# A minibinder for UPF0125 protein I596_2553

A tryptophan in a loop is the most distinctive residue of this site on UPF0125 protein I596_2553, from Rhodanobacteraceae. Beside it, strands and further loops present a mix of charged and nonpolar side chains to a helical, 84-residue minibinder. Every structure and outcome here is a computed prediction, with no affinity measurement behind it.

Target sequence: MAEPSIRVEIAYADAAHQFLAEHRFAAGTTLAQALEASEVDRICRITWRTLAVGVWSRQAAPDTVLADGDRIEIYRPLKADPKDARRRRAAKGKPPRQP

Starting binder: MEEEIKELLEELREAYKMGEKVLKNKEEYSADELEEIIEKFLMVLDRVKKSPDFRKSKELTRRYVQLRLQANVLQDLLEEKEEQ

A model of the two together, with the target as the first chain:
Amino acid sequence: MAEPSIRVEIAYADAAHQFLAEHRFAAGTTLAQALEASEVDRICRITWRTLAVGVWSRQAAPDTVLADGDRIEIYRPLKADPKDARRRRAAKGKPPRQP
Amino acid sequence: MEEEIKELLEELREAYKMGEKVLKNKEEYSADELEEIIEKFLMVLDRVKKSPDFRKSKELTRRYVQLRLQANVLQDLLEEKEEQ
């Protein structure tokens, strides 16, 4: 007898790795269980527990129960140095937001 | 509401195409040009995320995630160029 399953996409990218794949899990699978089963850490050489992880762009805890059609996203921080980058753009004479 | 979603989708699409062009032609973009492109990405991402319609459209959410992940790729490229 087929148990209910859910389809979950797992997405991560950096310059060396592009990890985007649909996986099937049993109903009741948590975010942590899905990410461990996907082996995303080994394949992409990351530690997802130290990164921002979301479901449909909303931050989610490792014990979040997944639903069919969910998409788990793993984000590395955007490392623009805000102080230096904003200073460089301002020094070029361009305010960031113009009507 | 449907017009707002279309506008946001077009903004995401335009930014994503810009990122694809950069990644296909990496040597043609300076660190300064990459910084400008990443800034545009962040502005689009912020606008989309703040929209009250954002999670009402799975297409918006999908394109948002695509662009957000591409921003990480472009940031890695920028760091690589700055080390040279």
């Amino acid at each position: 007898m087929a148990e209910p399953s859910i389809r979950v996409e797992i997405a991560y990218a950096d310059a060396a790795h592009q990890f985007l794949a649909e996986h099937r899990f049993a109903a009741g699978t948590t975010l942590a269980q899905a990410l461990e089963a996907s082996e995303v850490d080994r394949i992409c050489r990351i530690t997802w527990r130290t990164l921002a992880v979301g479901v449909w762009s909303r931050q989610a805890a490792p014990d979040t129960v997944l639903a069919d059609g969910d998409r788990i996203e793993i984000y590395r921080p955007l490392k623009a140095d805000p102080k230096d980058a904003r200073r460089r753009r301002a020094a070029k004479g361009k305010p960031p937001r113009q009507p | 509401m449907e017009e707002e979603i279309k506008e946001l989708l077009e903004e995401l699409r335009e930014a994503y195409k810009m990122g694809e062009k950069v990644l296909k032609n990496k040597e043609e973009y300076s660190a300064d040009e990459l910084e400008e492109i990443i800034e545009k990405f962040l502005m689009v991402l912020d606008r989309v995320k703040k929209s009250p319609d954002f999670r009402k459209s799975k297409e918006l959410t999908r394109r948002y995630v695509q662009l957000r992940l591409q921003a990480n790729v472009l940031q890695d490229l920028l760091e690589e160029k700055e080390e040279q």

Helix 3 of the binder makes most of the starting contacts, running from target W56 across the strands to the loop spanning target Y75 to A80. Helix 2 and the loop after it supply the rest. Each round is compared with the parent sequence, the best design up to that point.

## Round 1: Q66D

Binder Q66, in helix 3, has no lasting contact with the target. Aspartate here is predicted to strengthen binding, and Q66D enters the parent sequence. D66 forms a salt bridge with target R71, a basic residue that also lies close to binder R62. The added negative charge probably outweighs the contacts lost between binder F54 and target S57 and between binder L69 and target Y12.

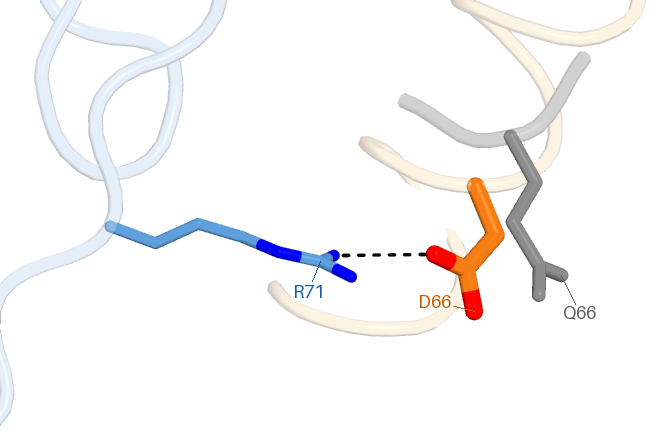
Q66D beside target R71, with the old side chain in gray, the new one in orange and the target's residues in blue. Dashes in these pictures mark polar contacts in a single prediction; a bond that most other predictions lack is treated as absent in the text.

## Round 2: F54Y + D76Y

Binder F54, in the loop, grazes target S57. Binder D76, in helix 3, sits near the like-charged target D14, rests against A15, hydrogen-bonds to its backbone and forms a salt bridge with target R76. The pair ranks worse and is dropped. Y54 gains a hydrogen bond to S57, while Y76 keeps only the packing against A15. The lost polar contacts may be the cost, though neither substitution is tested alone.

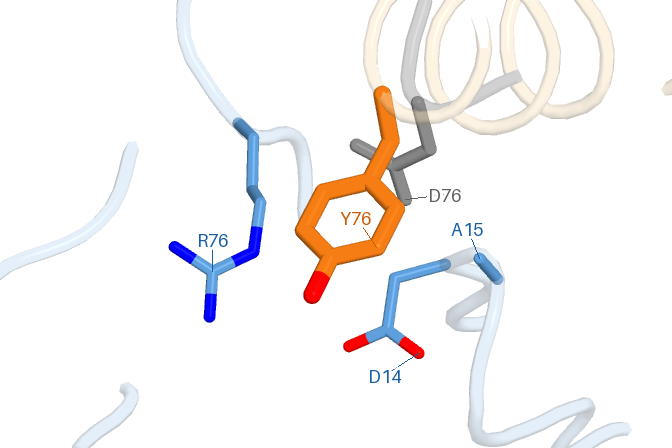
D76Y with target D14, A15 and R76.

## Round 3: Q75Y

Binder Q75, in helix 3, lies against target L78 and K79 and hydrogen-bonds to the K79 backbone. Tyrosine is predicted to weaken binding, so glutamine stays. The ring keeps both neighbours, but the hydrogen bond moves to target A80, and distant binder R55 loses its bond to the target W56 backbone. The bulkier side chain may shift how the binder sits.

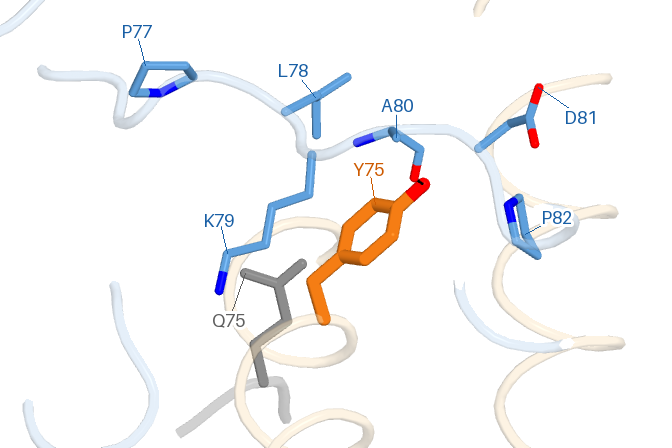
Q75Y along the target stretch from P77 to P82.

## Round 4: L42Y + L69E

Binder L42, in helix 2, touches target L78, A80, D81 and P82, and binder L69, in helix 3, meets target Y75. The variant ranks far worse and is discarded. Its placement is too uncertain to read contacts from. A larger ring at 42 or a charge on the nonpolar patch at 69 could be responsible.

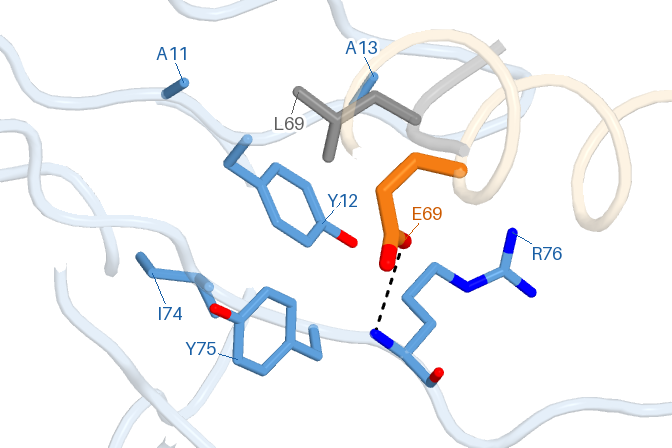
L69E near target A11 to A13 and I74 to R76.

## Round 5: L78I

The binder's own L78, in helix 3, has no persistent target contact. Isoleucine leaves the ranking about level and is not kept. It makes no steady contact either, as expected of a conservative exchange outside the interface.

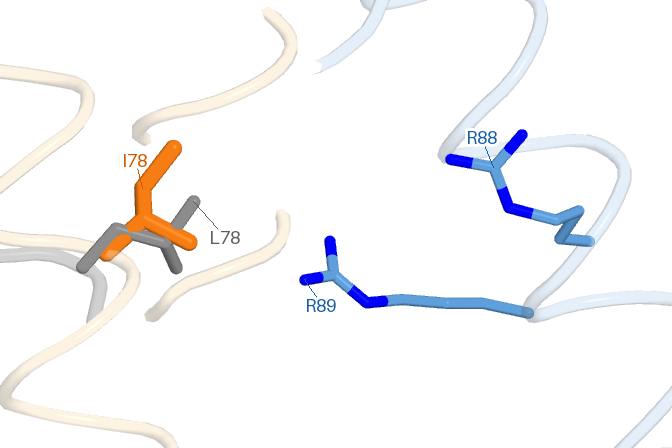
Binder L78I with target R88 and R89.

## Round 6: D66V + D76W

Binder D66 pairs with target R71, while binder D76 sits among target D14, A15 and R76. Replacing both is predicted to weaken binding greatly, and the parent sequence stands. No reliable bound arrangement emerges. Valine cannot make the salt bridge gained in round 1, and tryptophan may crowd the target loop, but their effects cannot be separated.

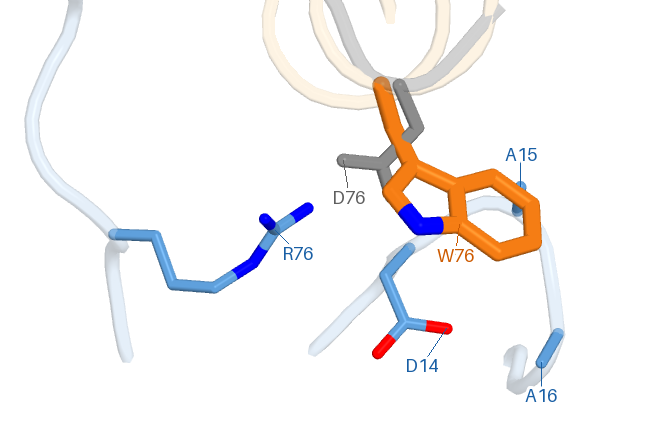
D76W, laid onto the earlier design's pose, with target D14, A15, A16 and R76.

## Round 7: R55W

Binder R55, in the loop, hydrogen-bonds to target S57 and the W56 backbone, and lies against target R58 despite their shared charge. Tryptophan ranks worse and is set aside. It leans on S57 and R58, and binder F54 regains contact with S57, but the hydrogen bonds disappear. They seem to be worth more than relief from the charge repulsion.

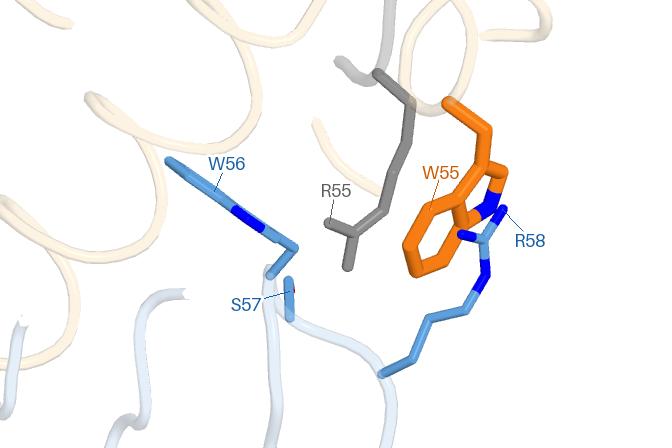
R55W beside target W56, S57 and R58.

## Round 8: E39Q

In the parent sequence, binder E39 of helix 2 holds no steady contact. Predicted binding is essentially unchanged with glutamine, so E39 remains. Q39 hydrogen-bonds to the backbone of target A80 and touches P82, yet these additions bring no evident gain.

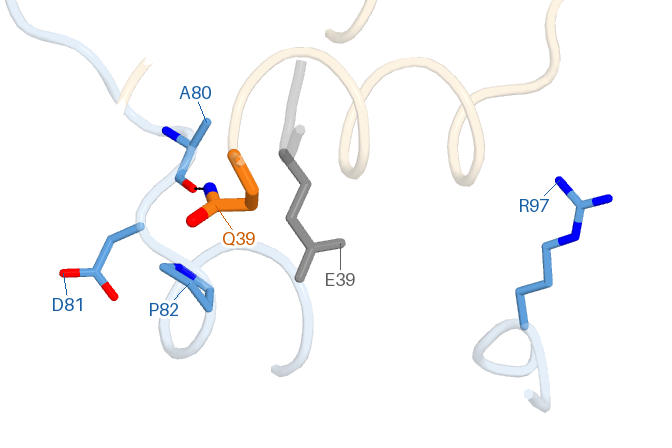
E39Q with target A80, D81, P82 and R97.

## Round 9: K58Y + E79F

Near opposite ends of helix 3, binder K58 brushes target W56 and binder E79 forms a salt bridge with target K79. Together the substitutions are predicted to weaken binding, and neither is kept. Y58 still only skims W56, and F79 rests against K79 without any charge pairing. The lost salt bridge is a plausible but unisolated cause.

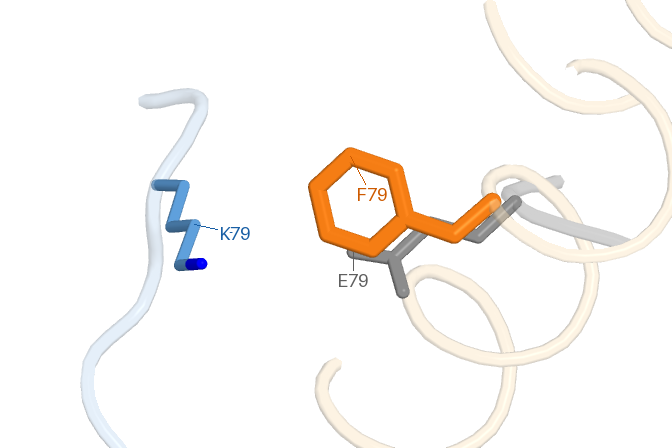
E79F next to target K79.

## Round 10: R55V + Q75M

Binder R55 hydrogen-bonds to target W56 and S57, and binder Q75 to the target K79 backbone. This combination ranks far worse and is abandoned. The model cannot place it with confidence. Removing polar side chains at both ends of the interface may compound the kinds of loss seen in rounds 3 and 7.

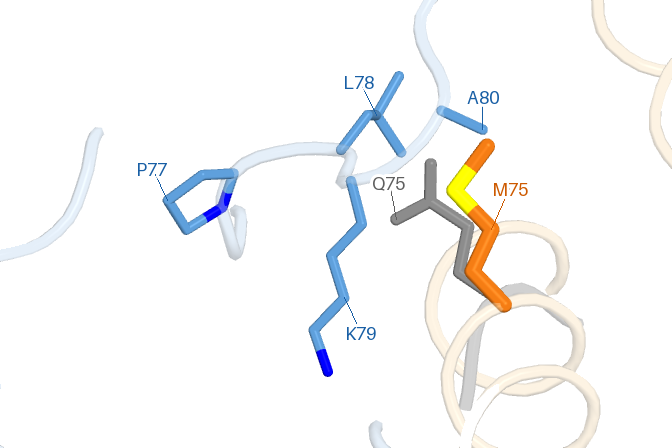
Q75M with target P77, L78, K79 and A80.

## Round 11: K58Q

Binder K58 has only a glancing contact with target W56. With glutamine the design ranks about the same, and the parent sequence is retained. Q58 has no stable contact, which suggests that the lysine contributes little.

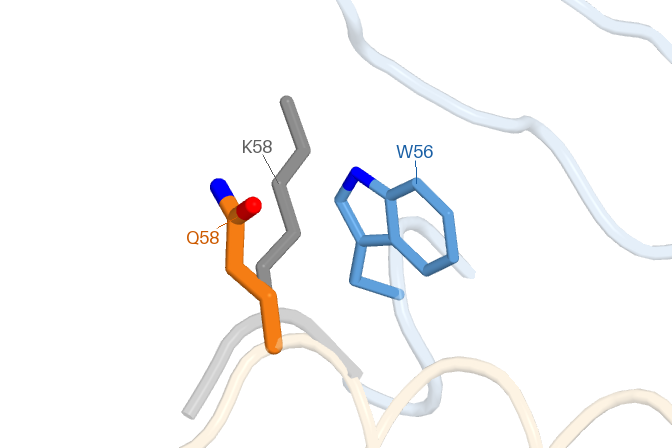
K58Q near target W56.

## Round 12: L23V + D76S

Binder L23, in helix 1, has no regular target contact. Binder D76 pairs with target R76 and bonds to the A15 backbone, but sits close to the acidic D14. The variant ranks better and becomes the parent sequence.

V23 also stays clear of the target. S76 keeps the A15 hydrogen bond and fits against D14 and R76. Binder A71 now reaches target L78, and binder N72 gains hydrogen bonds to the backbone of target A13 and I74, although binder Q75 and E79 give up their packing and salt bridge with target K79. A small neutral residue may avoid repulsion without the bulk of tyrosine or tryptophan, but a contribution from L23V cannot be excluded.

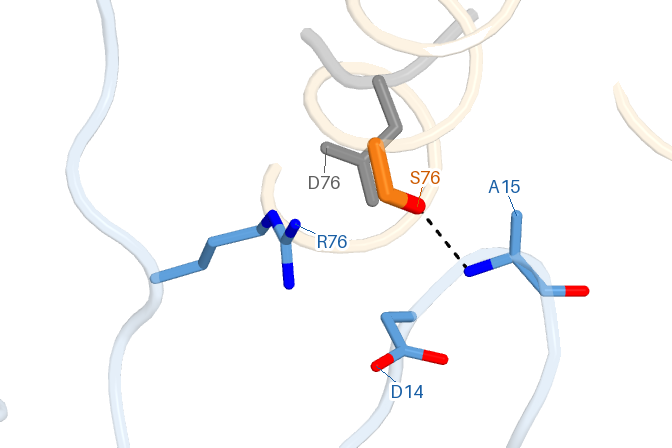
D76S among target D14, A15 and R76.

## Round 13: L42F + L69F

Binder L42 still meets target L78 and A80 to P82, while binder L69 now rests on target A11. Phenylalanine at both is predicted to weaken binding sharply, so the leucines stay. The complex is too uncertain to interpret. As in round 4, at least one of these positions appears sensitive to shape or chemistry, but which one is unresolved.

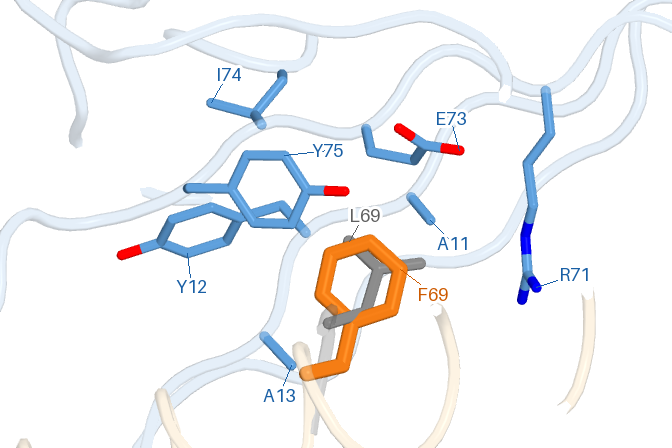
L69F with target A11 to A13, R71 and E73 to Y75.

## Round 14: K49P + R62M

Binder K49, in helix 2, lightly touches target S57. Binder R62, in helix 3, forms a salt bridge with target E9, lies against W56 and sits near the like-charged R71. The result ranks worse and is not carried forward. P49 loses its contact and M62 retains only W56. Either the missing salt bridge or a proline disturbing the helix could explain this.

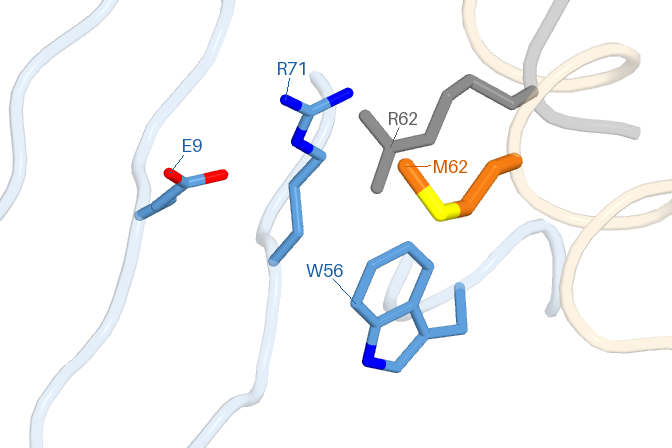
R62M with target E9, W56 and R71.

## Round 15: V73W + E80Y

In helix 3, binder V73 sits against target A13 and D14, and binder E80 just reaches target A15. The two aromatics are predicted to weaken binding and are left out. W73 contacts D14 and A15 instead, and Y80 makes no lasting contact. Binder E79 picks up packing against target K79, but binder E82 loses its salt bridge there and binder Q75 leaves target R76. Added bulk may displace this end of the helix.

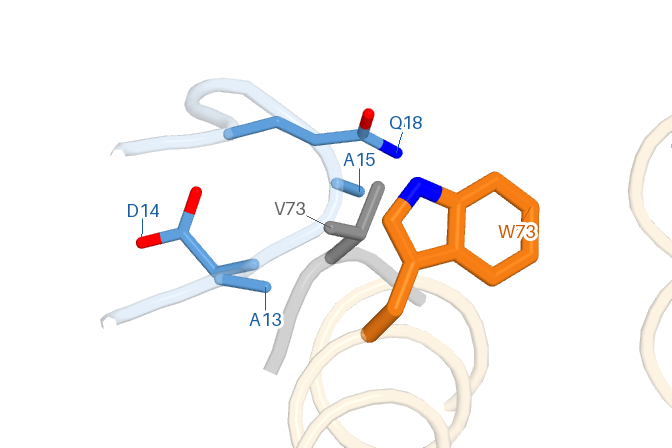
V73W near target A13, D14, A15 and Q18.

## Round 16: V65L + R68D

Midway along helix 3, binder V65 touches target W56 and E73. Binder R68 lies along target Y75 and L78 and hydrogen-bonds to the R76 backbone. The variant ranks far worse and is rejected, with no dependable pose to inspect. Aspartate lacks arginine's reach and hydrogen-bond donors, and leucine may be too large at 65. Either could matter.

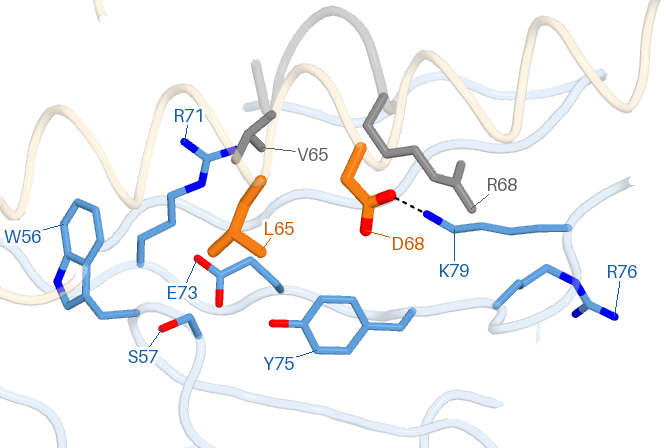
V65L + R68D with target W56, S57, R71, E73, Y75, R76 and K79.

## Round 17: N72G

Binder N72, in helix 3, hydrogen-bonds to the backbone of target A13, I74 and R76 and nestles against Y75 and R76. Glycine makes little difference to the ranking and is not adopted. G72 only brushes A13, R76 and L78, while binder S76 gains packing against target A15 and binder Q75 loses it against target R76. These contacts do not explain why the loss is tolerated.

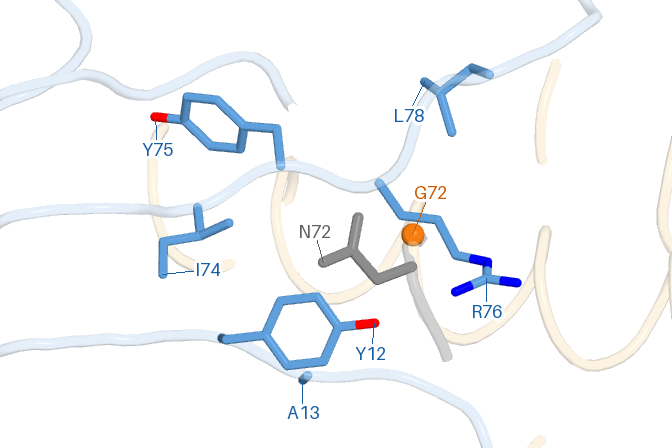
N72G with target Y12, A13, I74, Y75, R76 and L78.

## Round 18: M43L + V65S

Binder M43, in helix 2, touches target R89, and binder V65 lies against target W56 and E73. This pair is predicted to strengthen binding greatly, and both substitutions join the parent sequence. L43 has no steady contact, and binder R55 loses a hydrogen bond to target S57. S65 stays against W56 and adds hydrogen bonds to target R71 and E73. A small hydroxyl group plausibly suits these charged neighbours better than valine or leucine, though the gain belongs to the pair.

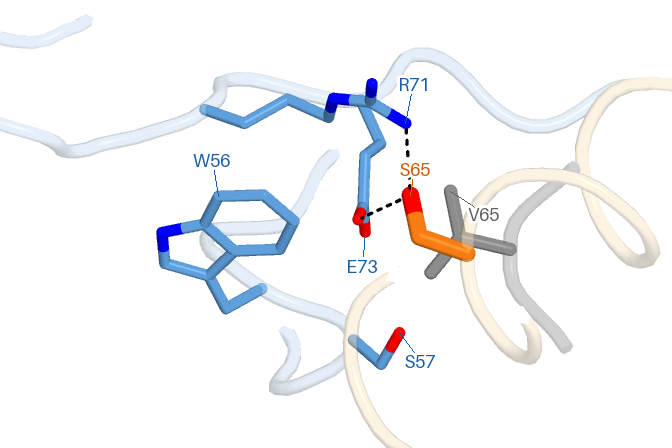
V65S with target W56, S57, R71 and E73.

## The resulting design

The best design overall carries L23V + M43L + V65S + Q66D + D76S. It ranks far better than the start, and its interface is predicted with confidence.

Final binder: MEEEIKELLEELREAYKMGEKVVKNKEEYSADELEEIIEKFLLVLDRVKKSPDFRKSKELTRRYSDLRLQANVLQSLLEEKEEQ

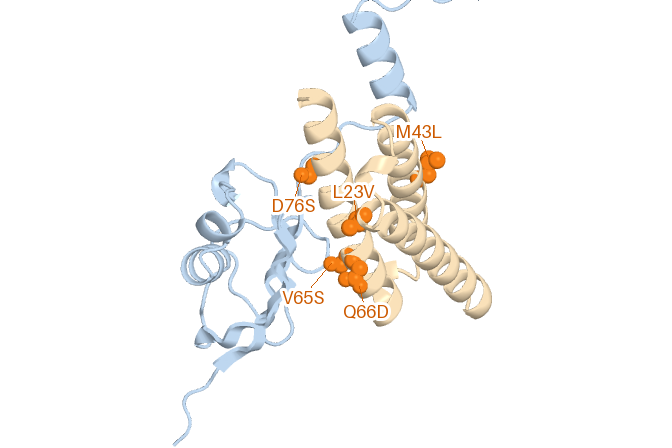
The whole final complex, with the target in pale blue, the binder in pale orange and side chains that differ from the start as orange spheres.

## What the predictions favor

Around target W56, E9, R71 and E73, the predictions favor matched polar chemistry on binder helix 3: arginine at 62, serine at 65 and aspartate at 66. Of these, only D66 is supported by a substitution made alone. Near target D14 and A15, they favor a small neutral residue at binder 76, beside a compact valine at 73.

Binder R55 and Q75 reach the target backbone at either end of the site, and an aromatic at either ranks worse. Binder R68 and the leucines at 42 and 69 also look worth keeping, on evidence from paired changes. Binder 39, 58 and 78 tolerate the substitutions tried singly, as does 72 despite its hydrogen bonds.

The main things to avoid are added bulk along helix 3 and nonpolar replacements for its salt-bridging residues. Every variant that introduces an aromatic ring here is predicted to weaken binding.